Designing a small helical binder for ATP synthase subunit delta

A lone phenylalanine sat at one end of the binding site, among aliphatic side chains and charged lysines and glutamates. The site belonged to our target, ATP synthase subunit delta from an Ignavibacteriaceae bacterium.

The target sequence was: MADYKVSYRYANSLLDLALEKKMIDSISSDMEFLQKTLKENPALKRALSNPVIKSHLKIKLIDEIFKDKVDNETIGYLKFLVKKGRENLLDNIVSAFLEIKDDHLGIANVEVVVASQLSGEQIESLRKKFEAYLNKKVRLNIIIDEKIIGGFVAKVKDTVFDASIRHQLQLLKKQLIQGGAILN

The starting design, a 69-residue minibinder, was: DIDLRIAIKRMEILLALLLDEIERLYDEFDGGDDEERERLDEAMEIFVDVLIIYVRAVFEFREEEDDDQ

A model of the two together, with the target as the first chain:
């Protein structure tokens, strides 16, 4: 929770830099590369977050690994995080930046969980319905989960809509009917 | 291809085990012997150098897979 707020602040700072330098596309591509690199190299992610490793070694890691892979502005930002002692939040900062950047560009990310695969026509129809409802461009992520009993569940980070609100109310109602199990 | 994937996986495991051991030695080290501390610091520097070489090799492996697609 505190880490989330700090990560959001650093991500907003990166977005401000990207806007000032007119480098949103380049820095966004670099952040996606960083996210992939940390996912694919657990030892690297762990080393960057390790408090036993001294800052100058973390800076060496960043320089040697990313020097020819990302823009110098991105490298400078990563070194800034090390100097501020926030490199352990890097994964969170990268995720927050990509979310905030989509917000700035007017793109809503909608995750839809369905019981079975949708046709291309169904996907396009669903995307257009969300675009009309949210008044934004929509990026759909479809997840198939056979355990869902009928219909679908949709999640939108900015607002709680339809199925997720209804589901939460149903869960609360069920718990209240069961005689106050929640109160304990 | 398959042999390289196995080698990469083995190196990732080795790097994790080496970092575990170095962390353990730092935790056991209670600040007494400057010479021992210096040896641990040198071990960590070597670990970082190996990690750099490993990550660069992973980059090349991933690029070759993408180009072959």
């Amino acid at each position: 929770m505190a880490d989330y707020k700090v990560s959001y602040r650093y991500a907003n700072s990166l977005l401000d830099l990207a806007l000032e330098k007119k480098m949103i596309d380049s820095i966004s591509s670099d952040m996606e590369f960083l996210q992939k690199t940390l996912k694919e190299n657990p030892a690297l992610k762990r080393a960057l977050s390790n408090p036993v490793i001294k800052s100058h070694l973390k800076i060496k890691l960043i320089d040697e690994i990313f020097k020819d892979k990302v823009d110098n502005e991105t490298i400078g930002y990563l070194k800034f995080l090390v100097k501020k002692g926030r490199e352990n939040l890097l994964d969170n900062i990268v995720s927050a930046f990509l979310e905030i950047k989509d917000d700035h560009l007017g793109i809503a990310n909608v995750e839809v969980v369905v019981a079975s695969q949708l046709s291309g026509e169904q996907i396009e129809s669903l995307r257009k319905k969300f675009e009309a409802y949210l008044n934004k461009k929509v990026r759909l992520n479809i997840i198939i989960d056979e355990k869902i009993i009928g219909g679908f569940v949709a999640k939108v980070k900015d607002t709680v809509f339809d199925a997720s609100i209804r589901h939460q109310l149903q869960l609360l109602k069920k718990q209240l009917i069961q005689g106050g199990a929640i109160l304990n | 291809d398959i042999d390289l994937r196995i080698a990469i996986k083995r190196m990732e495991i080795l790097l994790a085990l080496l970092l575990d051991e170095i962390e353990r030695l730092y935790d056991e080290f209670d600040g007494g012997d400057d010479e021992e501390r210096e040896r641990l610091d040198e071990a960590m520097e070597i670990f970082v150098d190996v990690l750099i070489i490993y990550v660069r090799a992973v980059f090349e492996f991933r690029e070759e897979e993408d180009d072959d697609q």

All structures and effects on binding were computed, with nothing measured in the laboratory. Each trial edited the best design so far, which I'll call the template.

Trial 1 put isoleucine in place of Glu12, histidine in place of Glu23, tryptophan in place of Val55 and lysine in place of Arg62. Predicted affinity decreased sharply, and the variant could not be placed reliably. Val55, on the binder's second helix, had nestled against the target's Asn41, Leu44 and Ile65. Tryptophan may have been too large there, but the other edits also altered hydrogen-bonding or salt-bridging residues.

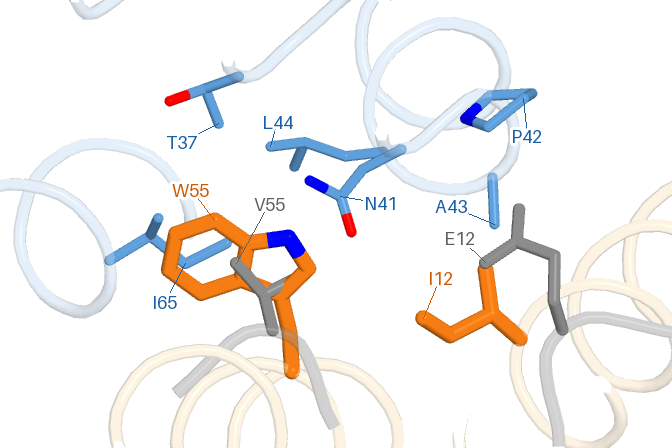
Tryptophan in place of Val55 and isoleucine in place of Glu12, old side chains gray and new ones orange, with target residues including Ala43, Leu44 and Ile65 in blue. Throughout, dashed lines are the polar contacts of just the one model drawn; the text follows the consensus of the predictions, so the two can differ.

Trial 2 tried lysine in place of Glu12, phenylalanine in place of both Ile52 and Val55, and arginine in place of Glu63. It ranked far lower and gave no trustworthy complex. The binder's Ile52 had rested on the target's Lys60, Leu61 and Glu64, while Glu63 had paired with target Lys69. Bulky rings or reversed charges could have been responsible.

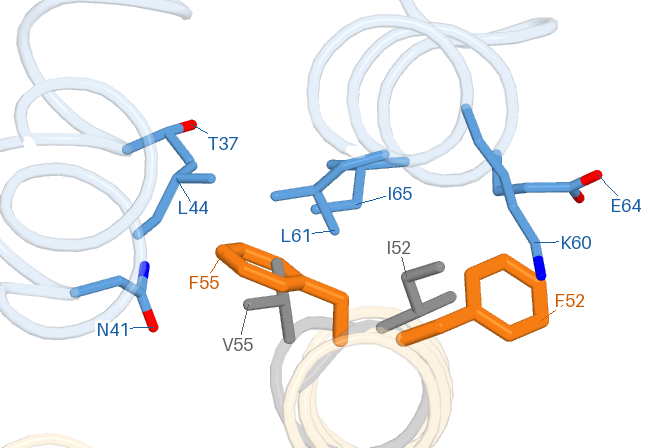
Phenylalanine in place of Val55 and Ile52, near target Leu44, Leu61 and Ile65.

Trial 3 combined leucine in place of both Glu12 and Ala16, lysine in place of Arg37 and alanine in place of Arg56. Predicted binding was greatly reduced, leaving the binder's position uncertain. Alanine could not reproduce the salt bridge and hydrogen bond from Arg56 to target Glu64, though that loss was not tested alone.

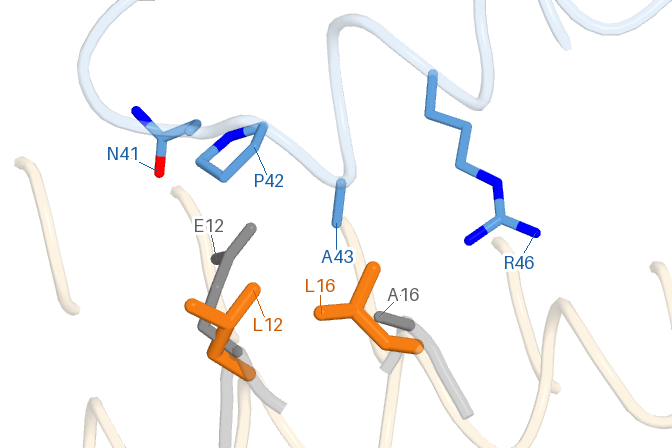
Leucine in place of Glu12 and Ala16, near target Pro42, Ala43 and Arg46.

Trial 4 put valine in place of Ala16, on the first helix. Predicted binding was essentially unchanged. A backbone hydrogen bond to target Arg46 gave way to packing against that residue and target Ala43, while nearby contacts shifted, apparently an even exchange. The template kept its alanine.

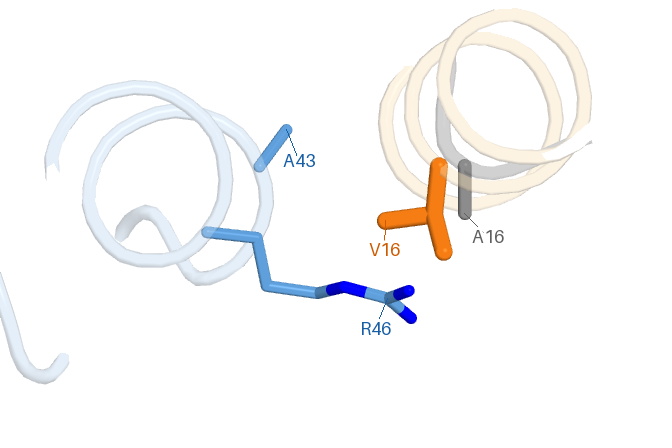
Valine in place of Ala16, beside target Ala43 and Arg46.

Trial 5 introduced asparagine in place of Tyr26 and glutamine in place of Met44. Predicted affinity increased, and this became the template. Asparagine lay against target Val52, as tyrosine had. Glutamine, on the second helix, kept methionine's contact with target Ile53 and added hydrogen bonds to the backbone of target Val52 and Lys54. Loops often leave backbone groups free for an amide to engage, a plausible source of the gain, although neither edit was isolated. The binder's Phe47 also settled against target Ala47 and Ile53.

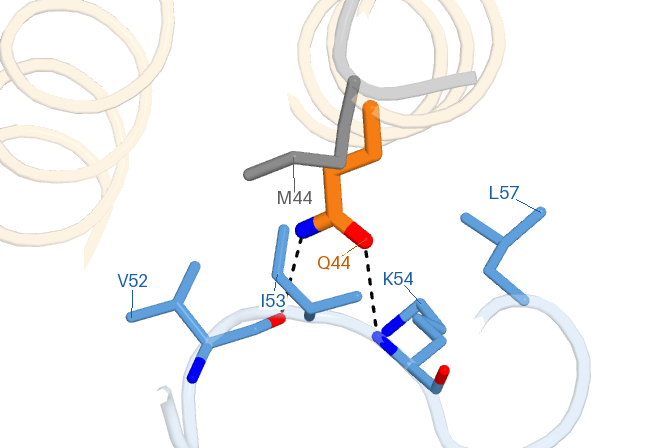
Glutamine in place of Met44, beside target Val52, Ile53 and Lys54.

Trial 6 put glycine in place of Gln44 and lysine in place of Val55. The variant was predicted to bind far more weakly, with no dependable placement. Glycine removed the amide and tends to loosen helices, while lysine brought charge to a largely nonpolar patch. Either might have hurt.

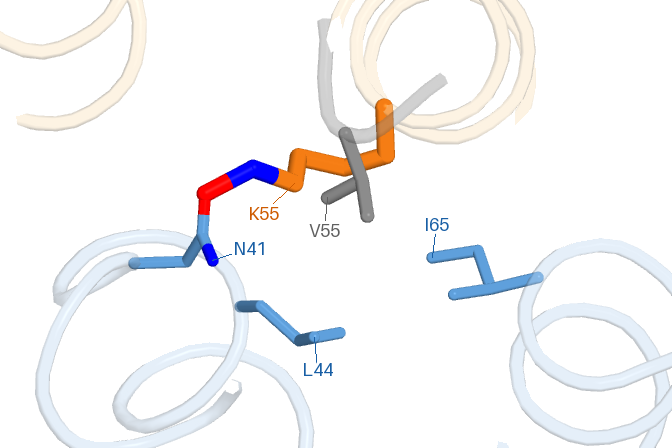
Lysine in place of Val55, near target Asn41, Leu44 and Ile65.

Trial 7, asparagine in place of Asp41, ranked about level with the template and was not kept. A salt bridge to target Lys54 became a hydrogen bond, suggesting that a neutral polar partner sufficed.

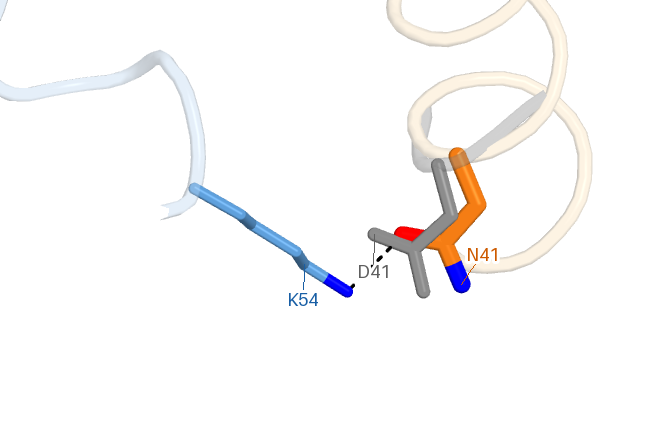
Asparagine in place of Asp41, beside target Lys54.

Trial 8 brought tyrosine in place of Leu19, lysine in place of Glu23, and glutamate in place of both Val48 and Phe59. Predicted affinity decreased steeply, and no convincing arrangement emerged. Phe59 had covered the target's lone phenylalanine at the site, Phe33, along with Thr37, Ile65 and Lys69, and Val48 had met target Leu57 and Leu61. Charges probably suited those surfaces poorly, and the new lysine may have repelled target Arg46, the former partner of Glu23.

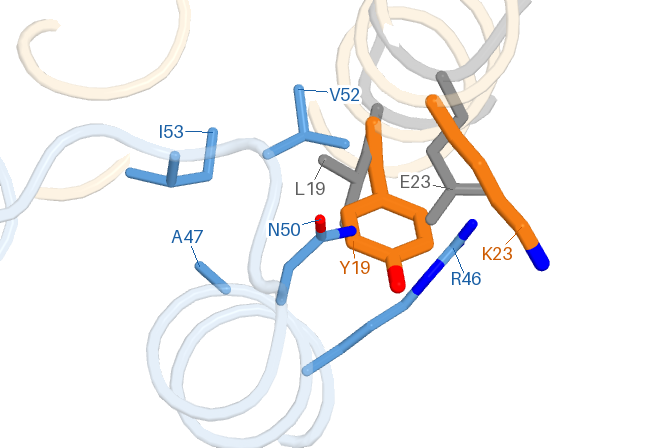
Tyrosine in place of Leu19 and lysine in place of Glu23, laid onto the template's pose near target Arg46, Asn50 and Ile53.

Trial 9 used glutamine in place of Leu15 and serine in place of Asn26. Predicted binding hardly moved, so the template stood. These first-helix positions still touched target Ala43 and Val52, respectively, and seemed tolerant of polar side chains.

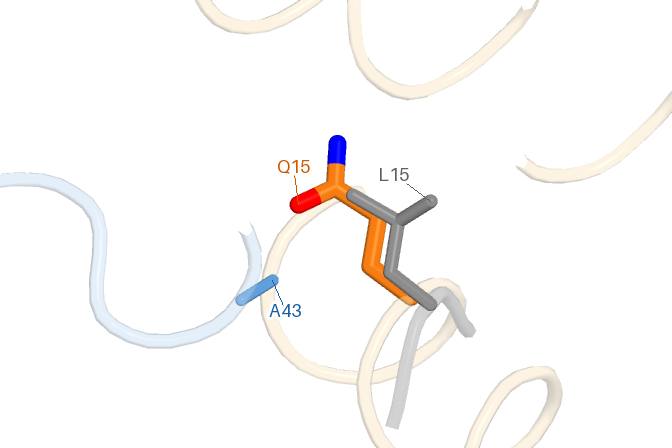
Glutamine in place of Leu15, beside target Ala43.

Trial 10, phenylalanine in place of Glu12, was expected to hurt binding and was dropped. The glutamate had no lasting contact in this template. The ring reached target Pro42, but the binder's Tyr54 lost its contact with target Asn41, perhaps the more valuable interaction.

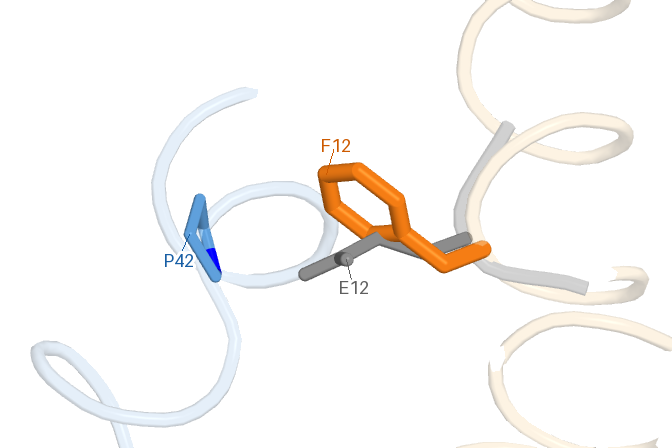
Phenylalanine in place of Glu12, beside target Pro42.

Trial 11 put leucine in place of Ile22. Predicted affinity held steady, and the template stayed. Isoleucine had grazed target Val52, and leucine grazed target Ile53 too. The Tyr54 contact disappeared again, possibly offset this time by contacts regained at the binder's Glu12 and Ala16.

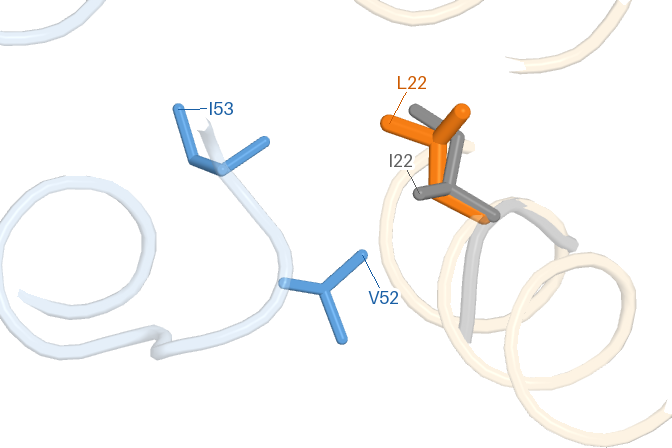
Leucine in place of Ile22, near target Val52 and Ile53.

Trial 12 put alanine in place of Val48. It ranked higher and became the template. Valine had pressed against target Leu57 and Leu61, whereas alanine only brushed them, so the contacts did not explain the gain. Alanine's stronger preference for helices, or relief of crowding, may have contributed.

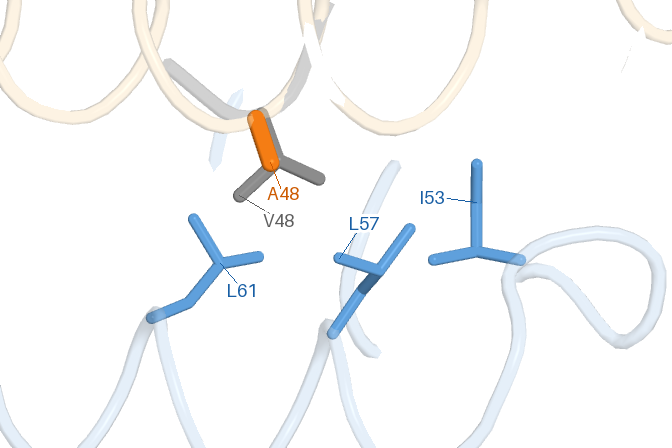
Alanine in place of Val48, near target Ile53, Leu57 and Leu61.

Trial 13 combined methionine in place of both Glu23 and Arg62, phenylalanine in place of Leu40 and asparagine in place of Asp49. Predicted binding was improved, and all four edits entered the template. Position 23 gave up polar bonds to target Arg46 and Asn50 to lie against target Val52, as did the previously unengaged position 40 with its new ring. Asn49 held target Lys60 by a hydrogen bond instead of a salt bridge, and Met62 still touched target Glu40, without the charge pairing. Covering the exposed valine may have outweighed the lost salt bridges, but no single edit could be credited.

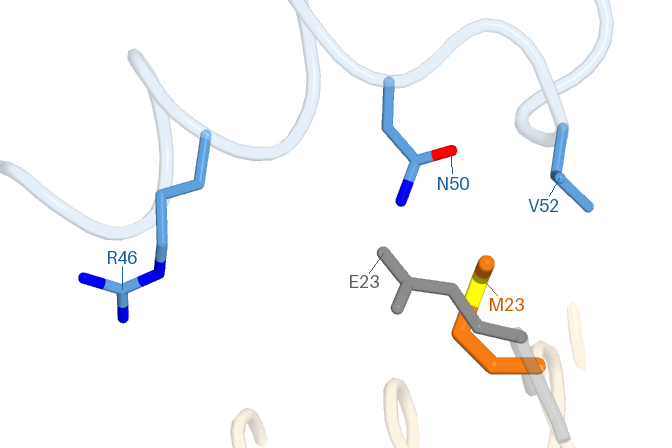
Methionine in place of Glu23, near target Arg46, Asn50 and Val52.

Trial 14 tried tyrosine in place of Ala7 and methionine in place of Leu17. Predicted binding was about the same, and neither was kept. These first-helix positions made no stable target contact before or after.

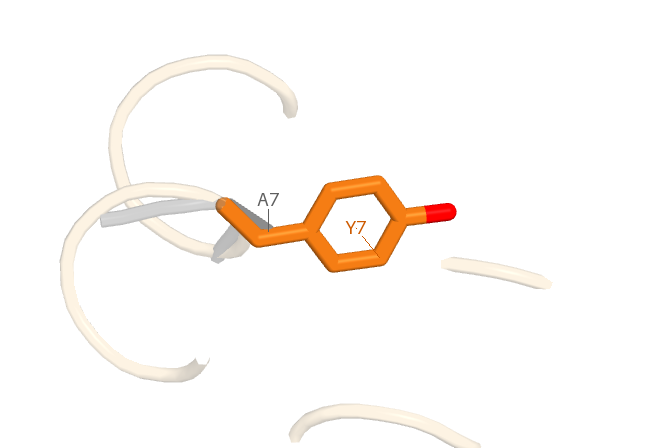
Tyrosine in place of Ala7, with no target residue close enough to draw.

Trial 15 put aspartate in place of Tyr54 and alanine in place of Asp66. The pair ranked lower and was discarded. Tyrosine had leaned on target Asn41, which the shorter aspartate scarcely reached, and the binder's Ala48 slipped from target Leu57, although other contacts appeared. Position 66 stayed unengaged, making the lost ring the likelier cause.

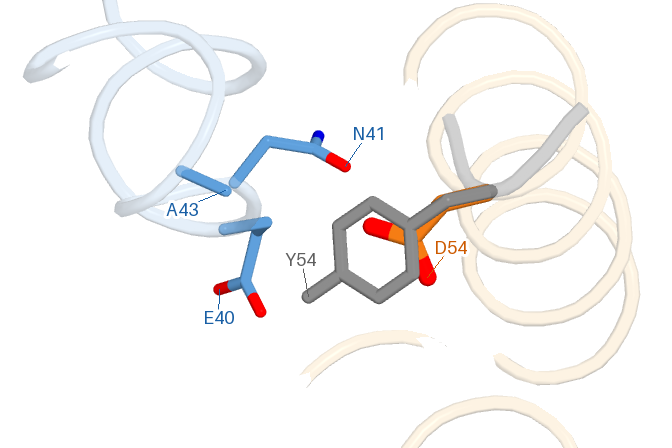
Aspartate in place of Tyr54, near target Glu40, Asn41 and Ala43.

Trial 16, glutamate in place of Ile46, left predicted affinity roughly unchanged and was not adopted. Neither side chain at this second-helix position engaged the target consistently.

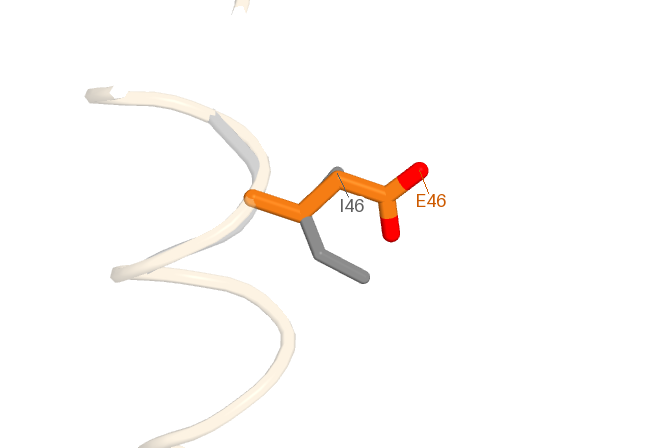
Glutamate in place of Ile46, with no target residue close enough to draw.

The best design was therefore the template from trial 13, which also carried the edits of trials 5 and 12. It was predicted to bind far more tightly than the start, with a confidently modelled interface.

Its sequence was: DIDLRIAIKRMEILLALLLDEIMRLNDEFDGGDDEERERFDEAQEIFANVLIIYVRAVFEFMEEEDDDQ

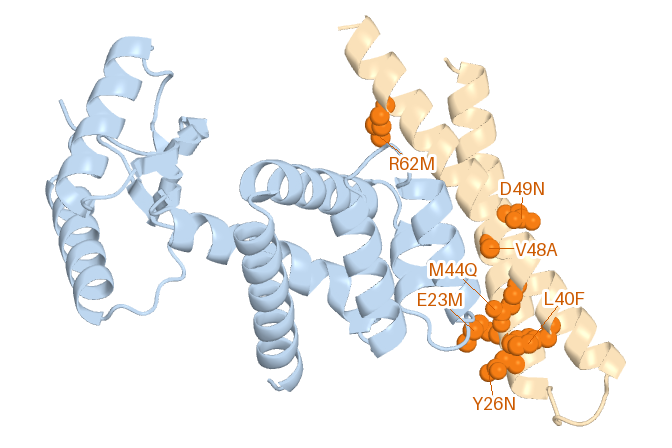
The whole final complex, target pale blue and binder pale orange, with side chains that differ from the start as orange spheres.

So what did this target want? The predictions favored a second helix with a nonpolar face: Phe47, Leu51, Ile52 and Val55 over the target's aliphatic residues, Phe59 against target Phe33, Tyr54 against target Asn41, and a small alanine at binder position 48. At the target's Val52 to Lys54 loop, they favored designs with an amide at binder position 44 and nonpolar cover from positions 23 and 40. Neutral amides appeared adequate opposite target Lys54 and Lys60, while the binder's Arg56 kept its pairing with target Glu64.

The predictions disfavored phenylalanine at binder position 12. They also argued against bulk or charge at position 55, glutamate at 48 and 59, and losing the ring at 54, though those warnings all came from combined edits.